The starting design is a 74-residue minibinder that lays three helices against a largely hydrophobic face of its target, NAD(P)H-dependent oxidoreductase subunit E from Pseudomonadota. All structures and binding effects described here come from computation, not from measurement.

Target sequence: MQTDQTPVAAPAVRPFDADAVRTRAEALKHLDGALMPILHDLQETYGYIDEAALPIIADVLNLTRAEVHGVVSFYHDFRRMPGGR

Starting binder: SPSLFDRMLNEAKKAIREFMRSKGYEELTPAVKEEIKEDFVAFFKEKFGDPSEAAVKDFLSLLEMAFKEIKKEQ

Modelled complex:
Amino acid sequence: MQTDQTPVAAPAVRPFDADAVRTRAEALKHLDGALMPILHDLQETYGYIDEAALPIIADVLNLTRAEVHGVVSFYHDFRRMPGGR
Amino acid sequence: SPSLFDRMLNEAKKAIREFMRSKGYEELTPAVKEEIKEDFVAFFKEKFGDPSEAAVKDFLSLLEMAFKEIKKEQ
């Protein structure tokens, strides 16, 4: 009972490639505060950031996954800072 | 729709601008940047717990990117 599966898709975005993410993160890990440059590179290269990339980046940078998630999700909290909304 | 990276950067810029407005700072001088970094890192640590130095550096890197964007607008 196989229904129509896959729409033809939106080929503007490349599929997630864990090996490519690791390679790109390794190339940038020498930078101080490398998480943001790596995320920027992935966004520029692939047009999106798959959440599956985050544990790979954490491993490359020797951060815990919780630490990476904390930085990445913090933008929700800027509005709660004193002086904010 | 904005990507994760764009959301992170745009929200940081908004928070920095609001901080400057509330303090009456018109320019993002080195002294103002230091004050912002201290205040925002303190809030990050309060919210996140006891982050590693590496995690703090990554958070600071977000702020530095936001500073660059704001400076381009000045």

The binder's first helix runs from target Gln43 past Met36 and Tyr75 to Phe78. Its second presents a cluster of phenylalanines around target Phe74, and its third covers the target's Asp32 to Pro37 stretch. Each design is made from the parent, the best sequence so far.

The first edit is D58K, in helix 3, where the aspartate rests against target Gly33 and Leu35 and hydrogen-bonds to the backbone of Ala34 and Leu35. Computed binding goes down sharply, and no reliable pose emerges. A long, positive side chain probably fits poorly beside the backbone amides that begin a target helix.

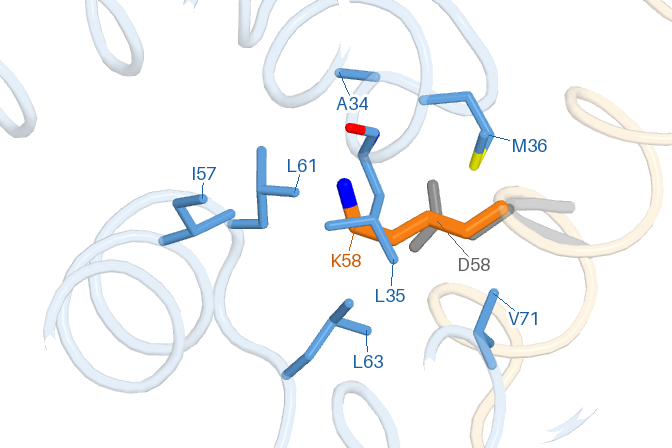
D58K laid onto the parent's pose near target Ala34 and Leu35, with the old side chain gray, the new one orange and target residues blue. Throughout, dashed lines are the polar contacts of just the one model drawn; a bond that most other predictions lack is treated as absent in the text.

The next design pairs F44Q in helix 2 with M65Y in helix 3. Phe44 contacts target Val71 and Phe74, and Met65 contacts target Met36 and Pro37. The predicted effect is neutral, so the parent stays. Gln44 meets target Gly70, while Tyr65 keeps target Met36 and hydrogen-bonds to His40. A gain at one site may offset a loss at the other.

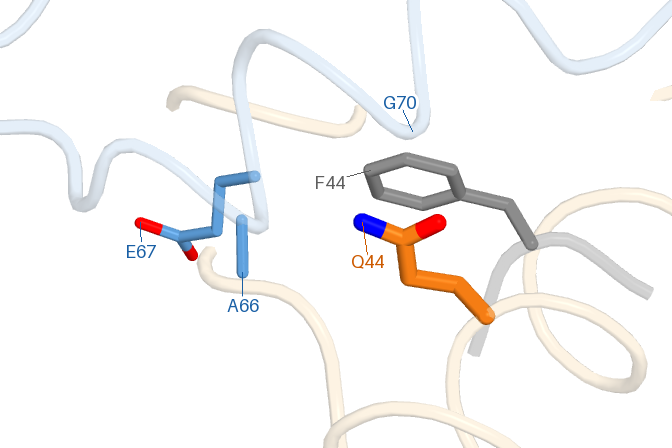
F44Q near target Glu67 and Gly70, with the old binder laid onto the new pose.

E11D shortens a helix 1 glutamate that lies against target Tyr75. Computed binding holds about level, and the edit is not kept. Asp11 still reaches target Tyr75 and adds His76, which suggests that a shorter acid serves about as well.

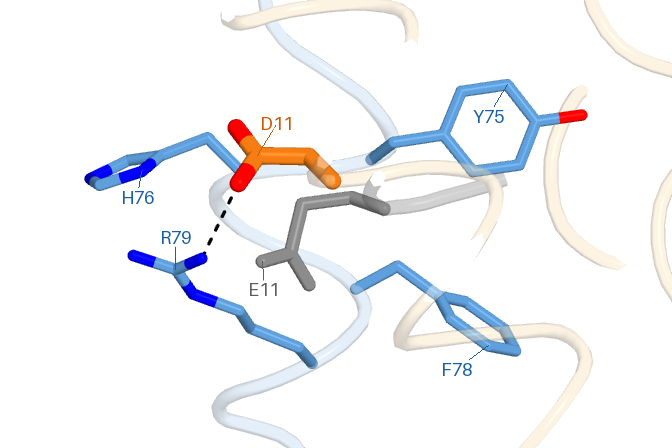
E11D beside target Tyr75 and His76.

R7W, K47Y, A55N and K57L come together. Arg7 hydrogen-bonds to target Tyr75, Ala55 touches target Glu67, and Lys47 and Lys57 form salt bridges with target Asp77 and Asp32, respectively. The predicted effect is strongly negative, and the binder cannot be placed with confidence. Removing both bridging lysines is a plausible cause, though no edit is isolated.

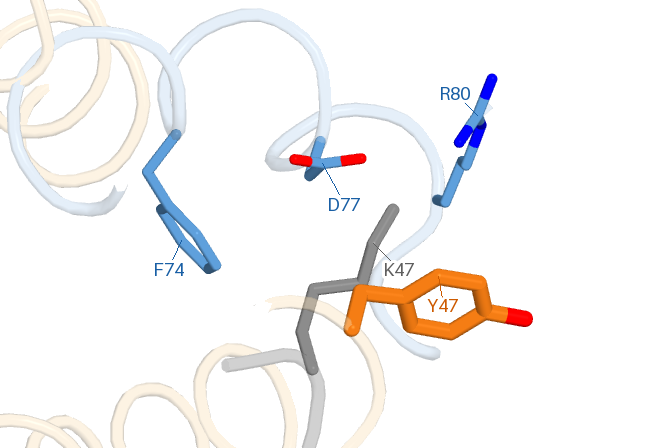
K47Y laid onto the parent's pose near target Phe74, Asp77 and Arg80.

A15M enlarges a helix 1 alanine that sits against target Phe78. Computed binding goes down. Met15 contacts target Phe74 instead, binder Phe40 loses target Phe78, and binder Lys47 loses its salt bridge. The extra bulk seems to disturb neighbouring packing, despite new hydrogen bonds elsewhere.

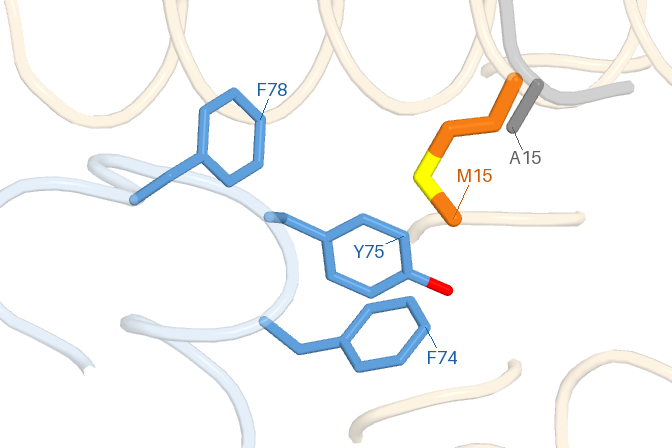
A15M among target Phe74, Tyr75 and Phe78.

Another design combines E11L, at the contact with target Tyr75, with F40W, F44V and F48L. Between them, these helix 2 phenylalanines cover target Gly70, Val71, Phe74, Phe78 and Met81. Computed binding goes down steeply, leaving no trustworthy pose. Reshaping so much of the aromatic cluster may spoil its fit, but the lost glutamate could also matter.

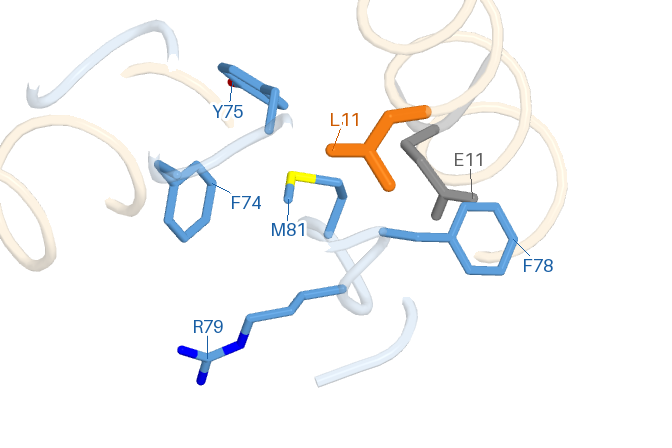
E11L near target Tyr75, Phe78 and Arg79.

A54V and K57I make helix 3 more hydrophobic. Ala54 only grazes target Leu63, whereas Lys57 pairs with target Asp32. The predicted effect is large and negative, and the binding geometry is uncertain. Isoleucine cannot form the salt bridge, and two β-branched residues may also weaken the helix.

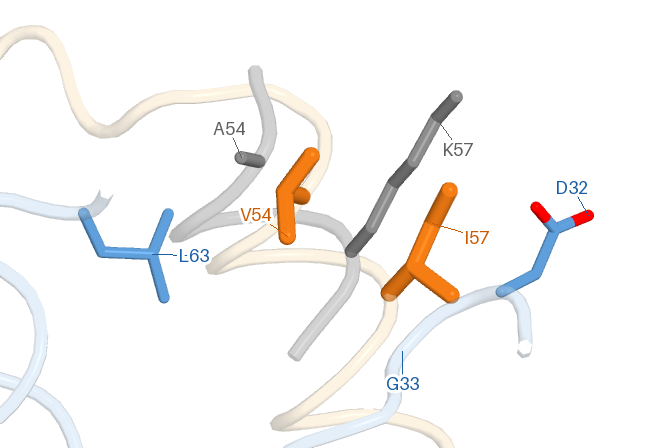
K57I and A54V near target Asp32, Gly33 and Leu63.

R7Q replaces the arginine bonded to target Tyr75, and its companion F59I replaces a helix 3 ring lying on target Phe74 and Phe78. Computed binding goes up, and this design becomes the parent. Gln7 hydrogen-bonds to target His76, while Ile59 meets target Tyr75 through packing and a backbone hydrogen bond. Binder Phe40 gains target Phe74, although the salt bridge to target Asp77 is lost. The smaller side chains may let the aromatic surfaces settle together differently, but the credit belongs to the pair.

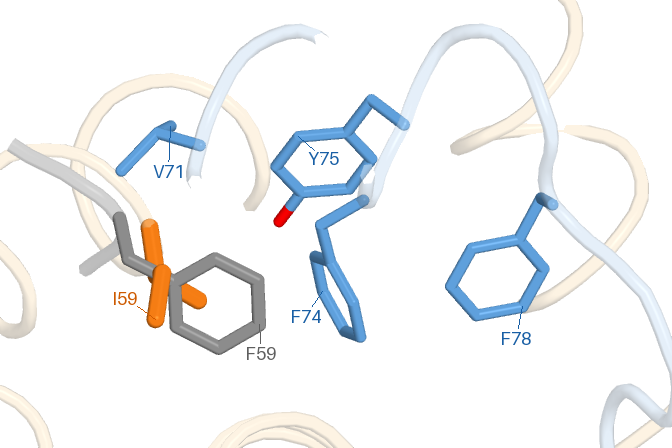
F59I among target Phe74, Tyr75 and Phe78.

This parent receives A15R, F40G, F44Y and A55S. Ala15 and Phe40 both touch target Phe78 and Met81, with Phe40 also reaching Phe74 and Tyr75. Phe44 covers target Gly70, Val71 and Phe74, and Ala55 skims that valine. The predicted effect is heavily negative. Arg15 hydrogen-bonds to the target backbone, but Gly40 and Ser55 make little contact, and Tyr44 retains only target Phe74. The gap left by the Phe40 ring is a likely contributor.

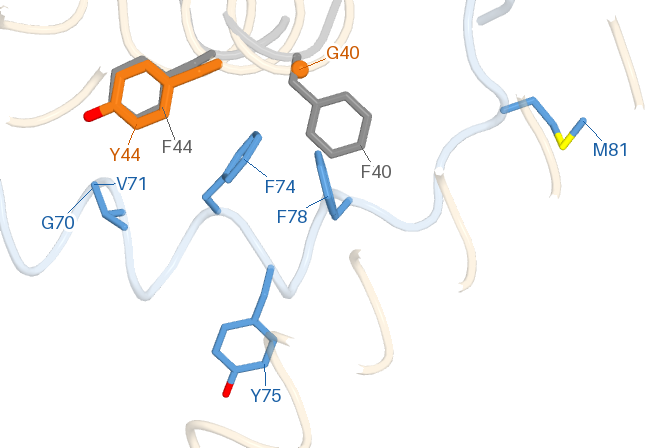
F44Y and F40G facing target Val71, Phe74, Phe78 and Met81.

S3G, D39E, F48N and D58S are tried together. Ser3 hydrogen-bonds to target Gln43, Asp39 brushes target Pro82, Phe48 leans on target Phe74, and Asp58 now rests on target Leu35 and Val71. The predicted effect is positive, and all four edits carry forward. Ser58 contacts target Leu35 and Met36, the other new residues hardly reach the target, and binder Gln7 switches to target Tyr75. A small polar residue may suit position 58, though the contacts do not clearly explain the gain.

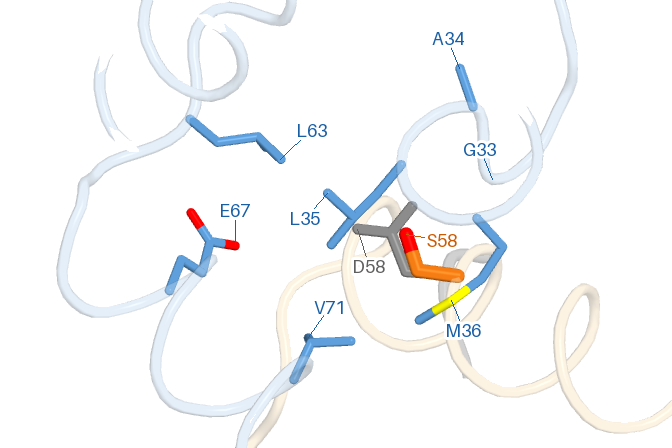
D58S near target Leu35, Met36 and Val71.

E11L and E46L exchange two glutamates for leucines. Glu11 lies across target Tyr75 and Phe78, while Glu46 has no persistent target partner. Computed binding goes far down. Leu11 touches the same rings and Leu46 stays off the interface, but binder Gln7 loses its hold on target Tyr75. Since aspartate is tolerated at position 11, an acid there may support the nearby polar contact, although E46L could share the blame.

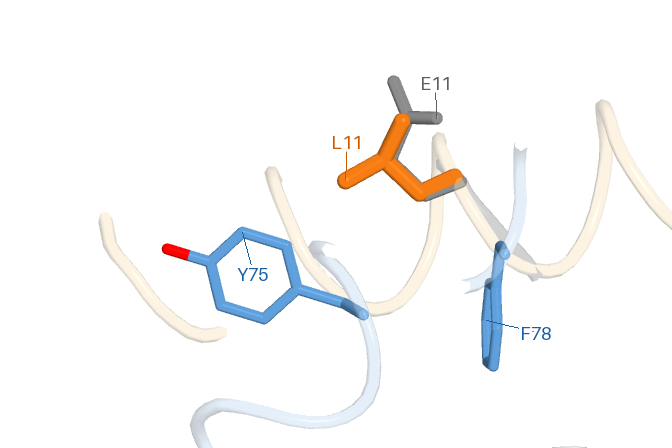
E11L against target Tyr75 and Phe78.

Q7H and M8D alter neighbours in helix 1. Gln7 bonds to target Tyr75, and Met8 nestles among target Met36, Leu39, Val72 and Tyr75. A strongly negative predicted effect follows, and the pose shifts. His7 only grazes target His76, and Asp8 makes no lasting contact. The likeliest reason is the cost of burying a charge in the methionine's hydrophobic pocket.

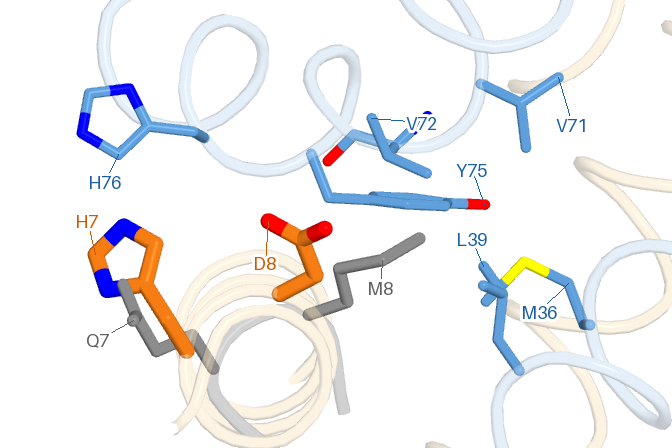
M8D and Q7H near target Met36, Leu39, Val72, Tyr75 and His76.

D50N removes a charge from the loop between helices 2 and 3, at a residue with no stable target contact. Computed binding goes up, making this the parent. Asn50 also stays clear of the target, while binder Ile59 gains target Phe74 and some other packing is lost. The contacts do not explain the result, which may reflect loop conformation or overall charge.

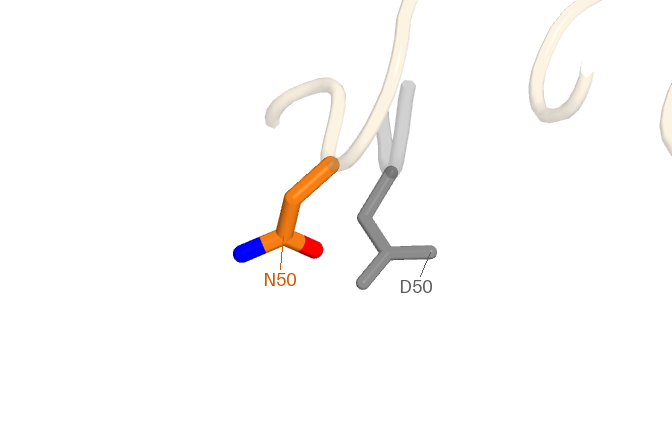
D50N, with no target residue close enough to be drawn.

A12I enlarges a helix 1 residue that touches target Phe78, while L62V shortens a helix 3 residue resting on target Met36. Computed binding goes down by a wide margin. Both new side chains keep those partners, but target Phe78 loses binder Glu11 and gains binder Phe43, which leaves target Arg80. These shifts hardly explain so large a drop. The two β-branched residues may strain their helices or fit the binder's core poorly.

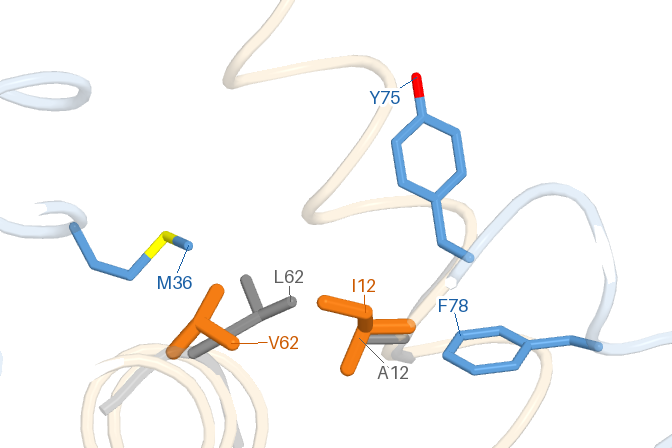
L62V and A12I near target Met36, Tyr75 and Phe78.

G3S, Q7R, N48F and I59F restore four starting residues. Gly3 and Asn48 scarcely meet the target, Gln7 bonds to target Tyr75, and Ile59 sits on target Phe74. Here the predicted effect is negative. Ser3 regains its hydrogen bond to target Gln43, both phenylalanines find packing partners, and the bridge to target Asp77 returns, but Arg7 touches target Tyr75 without a hydrogen bond. That loss may count, though the contacts give no clear explanation.

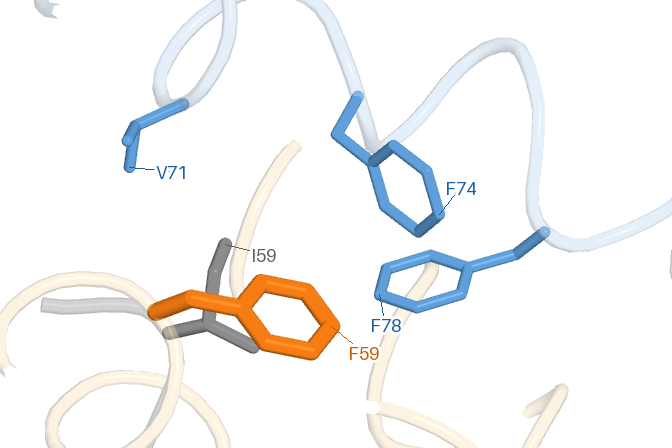
I59F beside target Val71, Phe74 and Phe78.

Q7R is then paired with F43R. Gln7 holds target Tyr75, and Phe43 in helix 2 spans target Phe74, Asp77, Arg80 and Met81. Computed binding is essentially unchanged, and the parent stays. Arg7 keeps the hydrogen bond this time, while Arg43 touches target Met81 and bonds to the backbone of Phe78. New salt bridges, from binder Glu18 and Lys47 to target Arg79 and Asp77, may compensate for the lost ring.

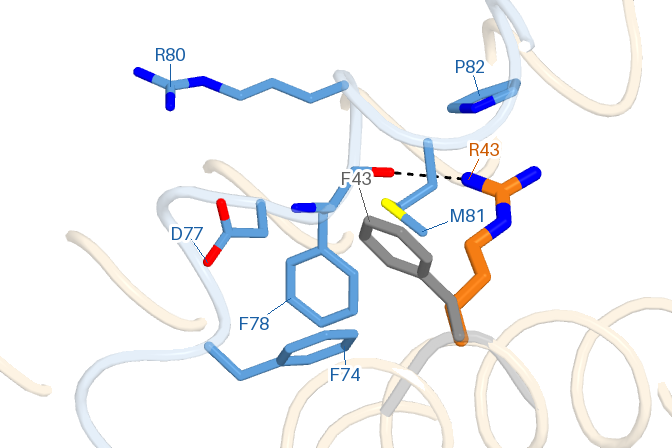
F43R near target Phe74, Asp77, Phe78, Arg80 and Met81.

The best design overall is the parent produced by D50N, which also carries S3G, R7Q, D39E, F48N, D58S and F59I. Its computed binding is far above that of the start, and its interface is predicted with confidence.

Final binder: SPGLFDQMLNEAKKAIREFMRSKGYEELTPAVKEEIKEEFVAFFKEKNGNPSEAAVKSILSLLEMAFKEIKKEQ

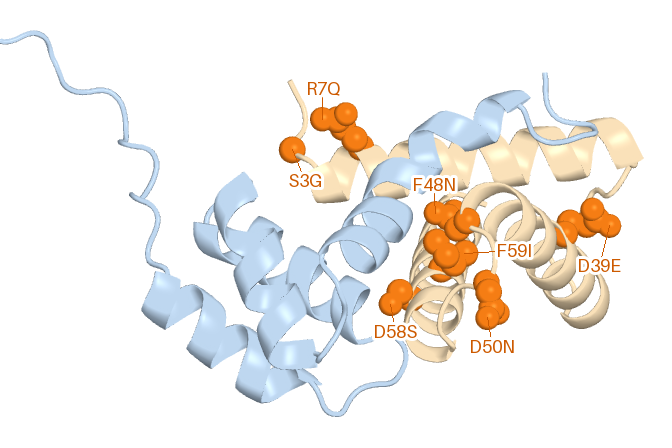
The whole final complex, with the target pale blue, the binder pale orange and the side chains that differ from the start as orange spheres.

Against this target, the predictions favor a closely fitted hydrophobic centre with a polar rim. Binder Phe5, Met8, Leu62 and Met65 gather around target Met36, while binder Phe40, Phe43, Phe44 and Ile59 cover the patch formed by target Phe74, Phe78 and Met81. Alanine appears to suit binder positions 12 and 15, facing target Phe78. At the binder's rim, the favored pattern is a hydrogen-bonding residue at 7 for target Tyr75, an acid at 11, a lysine at 57 for target Asp32, and a small polar residue at 58. Positions 43, 44 and 48 can each accept a polar residue, at least alongside the edits tried with them.

The predictions argue most directly against lysine at binder position 58 and methionine at 15, since each is tried alone. Combined edits also warn against a charge at 8, leucine at 11, loss of the ring at 40, a hydrophobic residue at 57, and new β-branched residues at 12, 54 and 62. The salt bridge to target Asp77, by contrast, appears dispensable.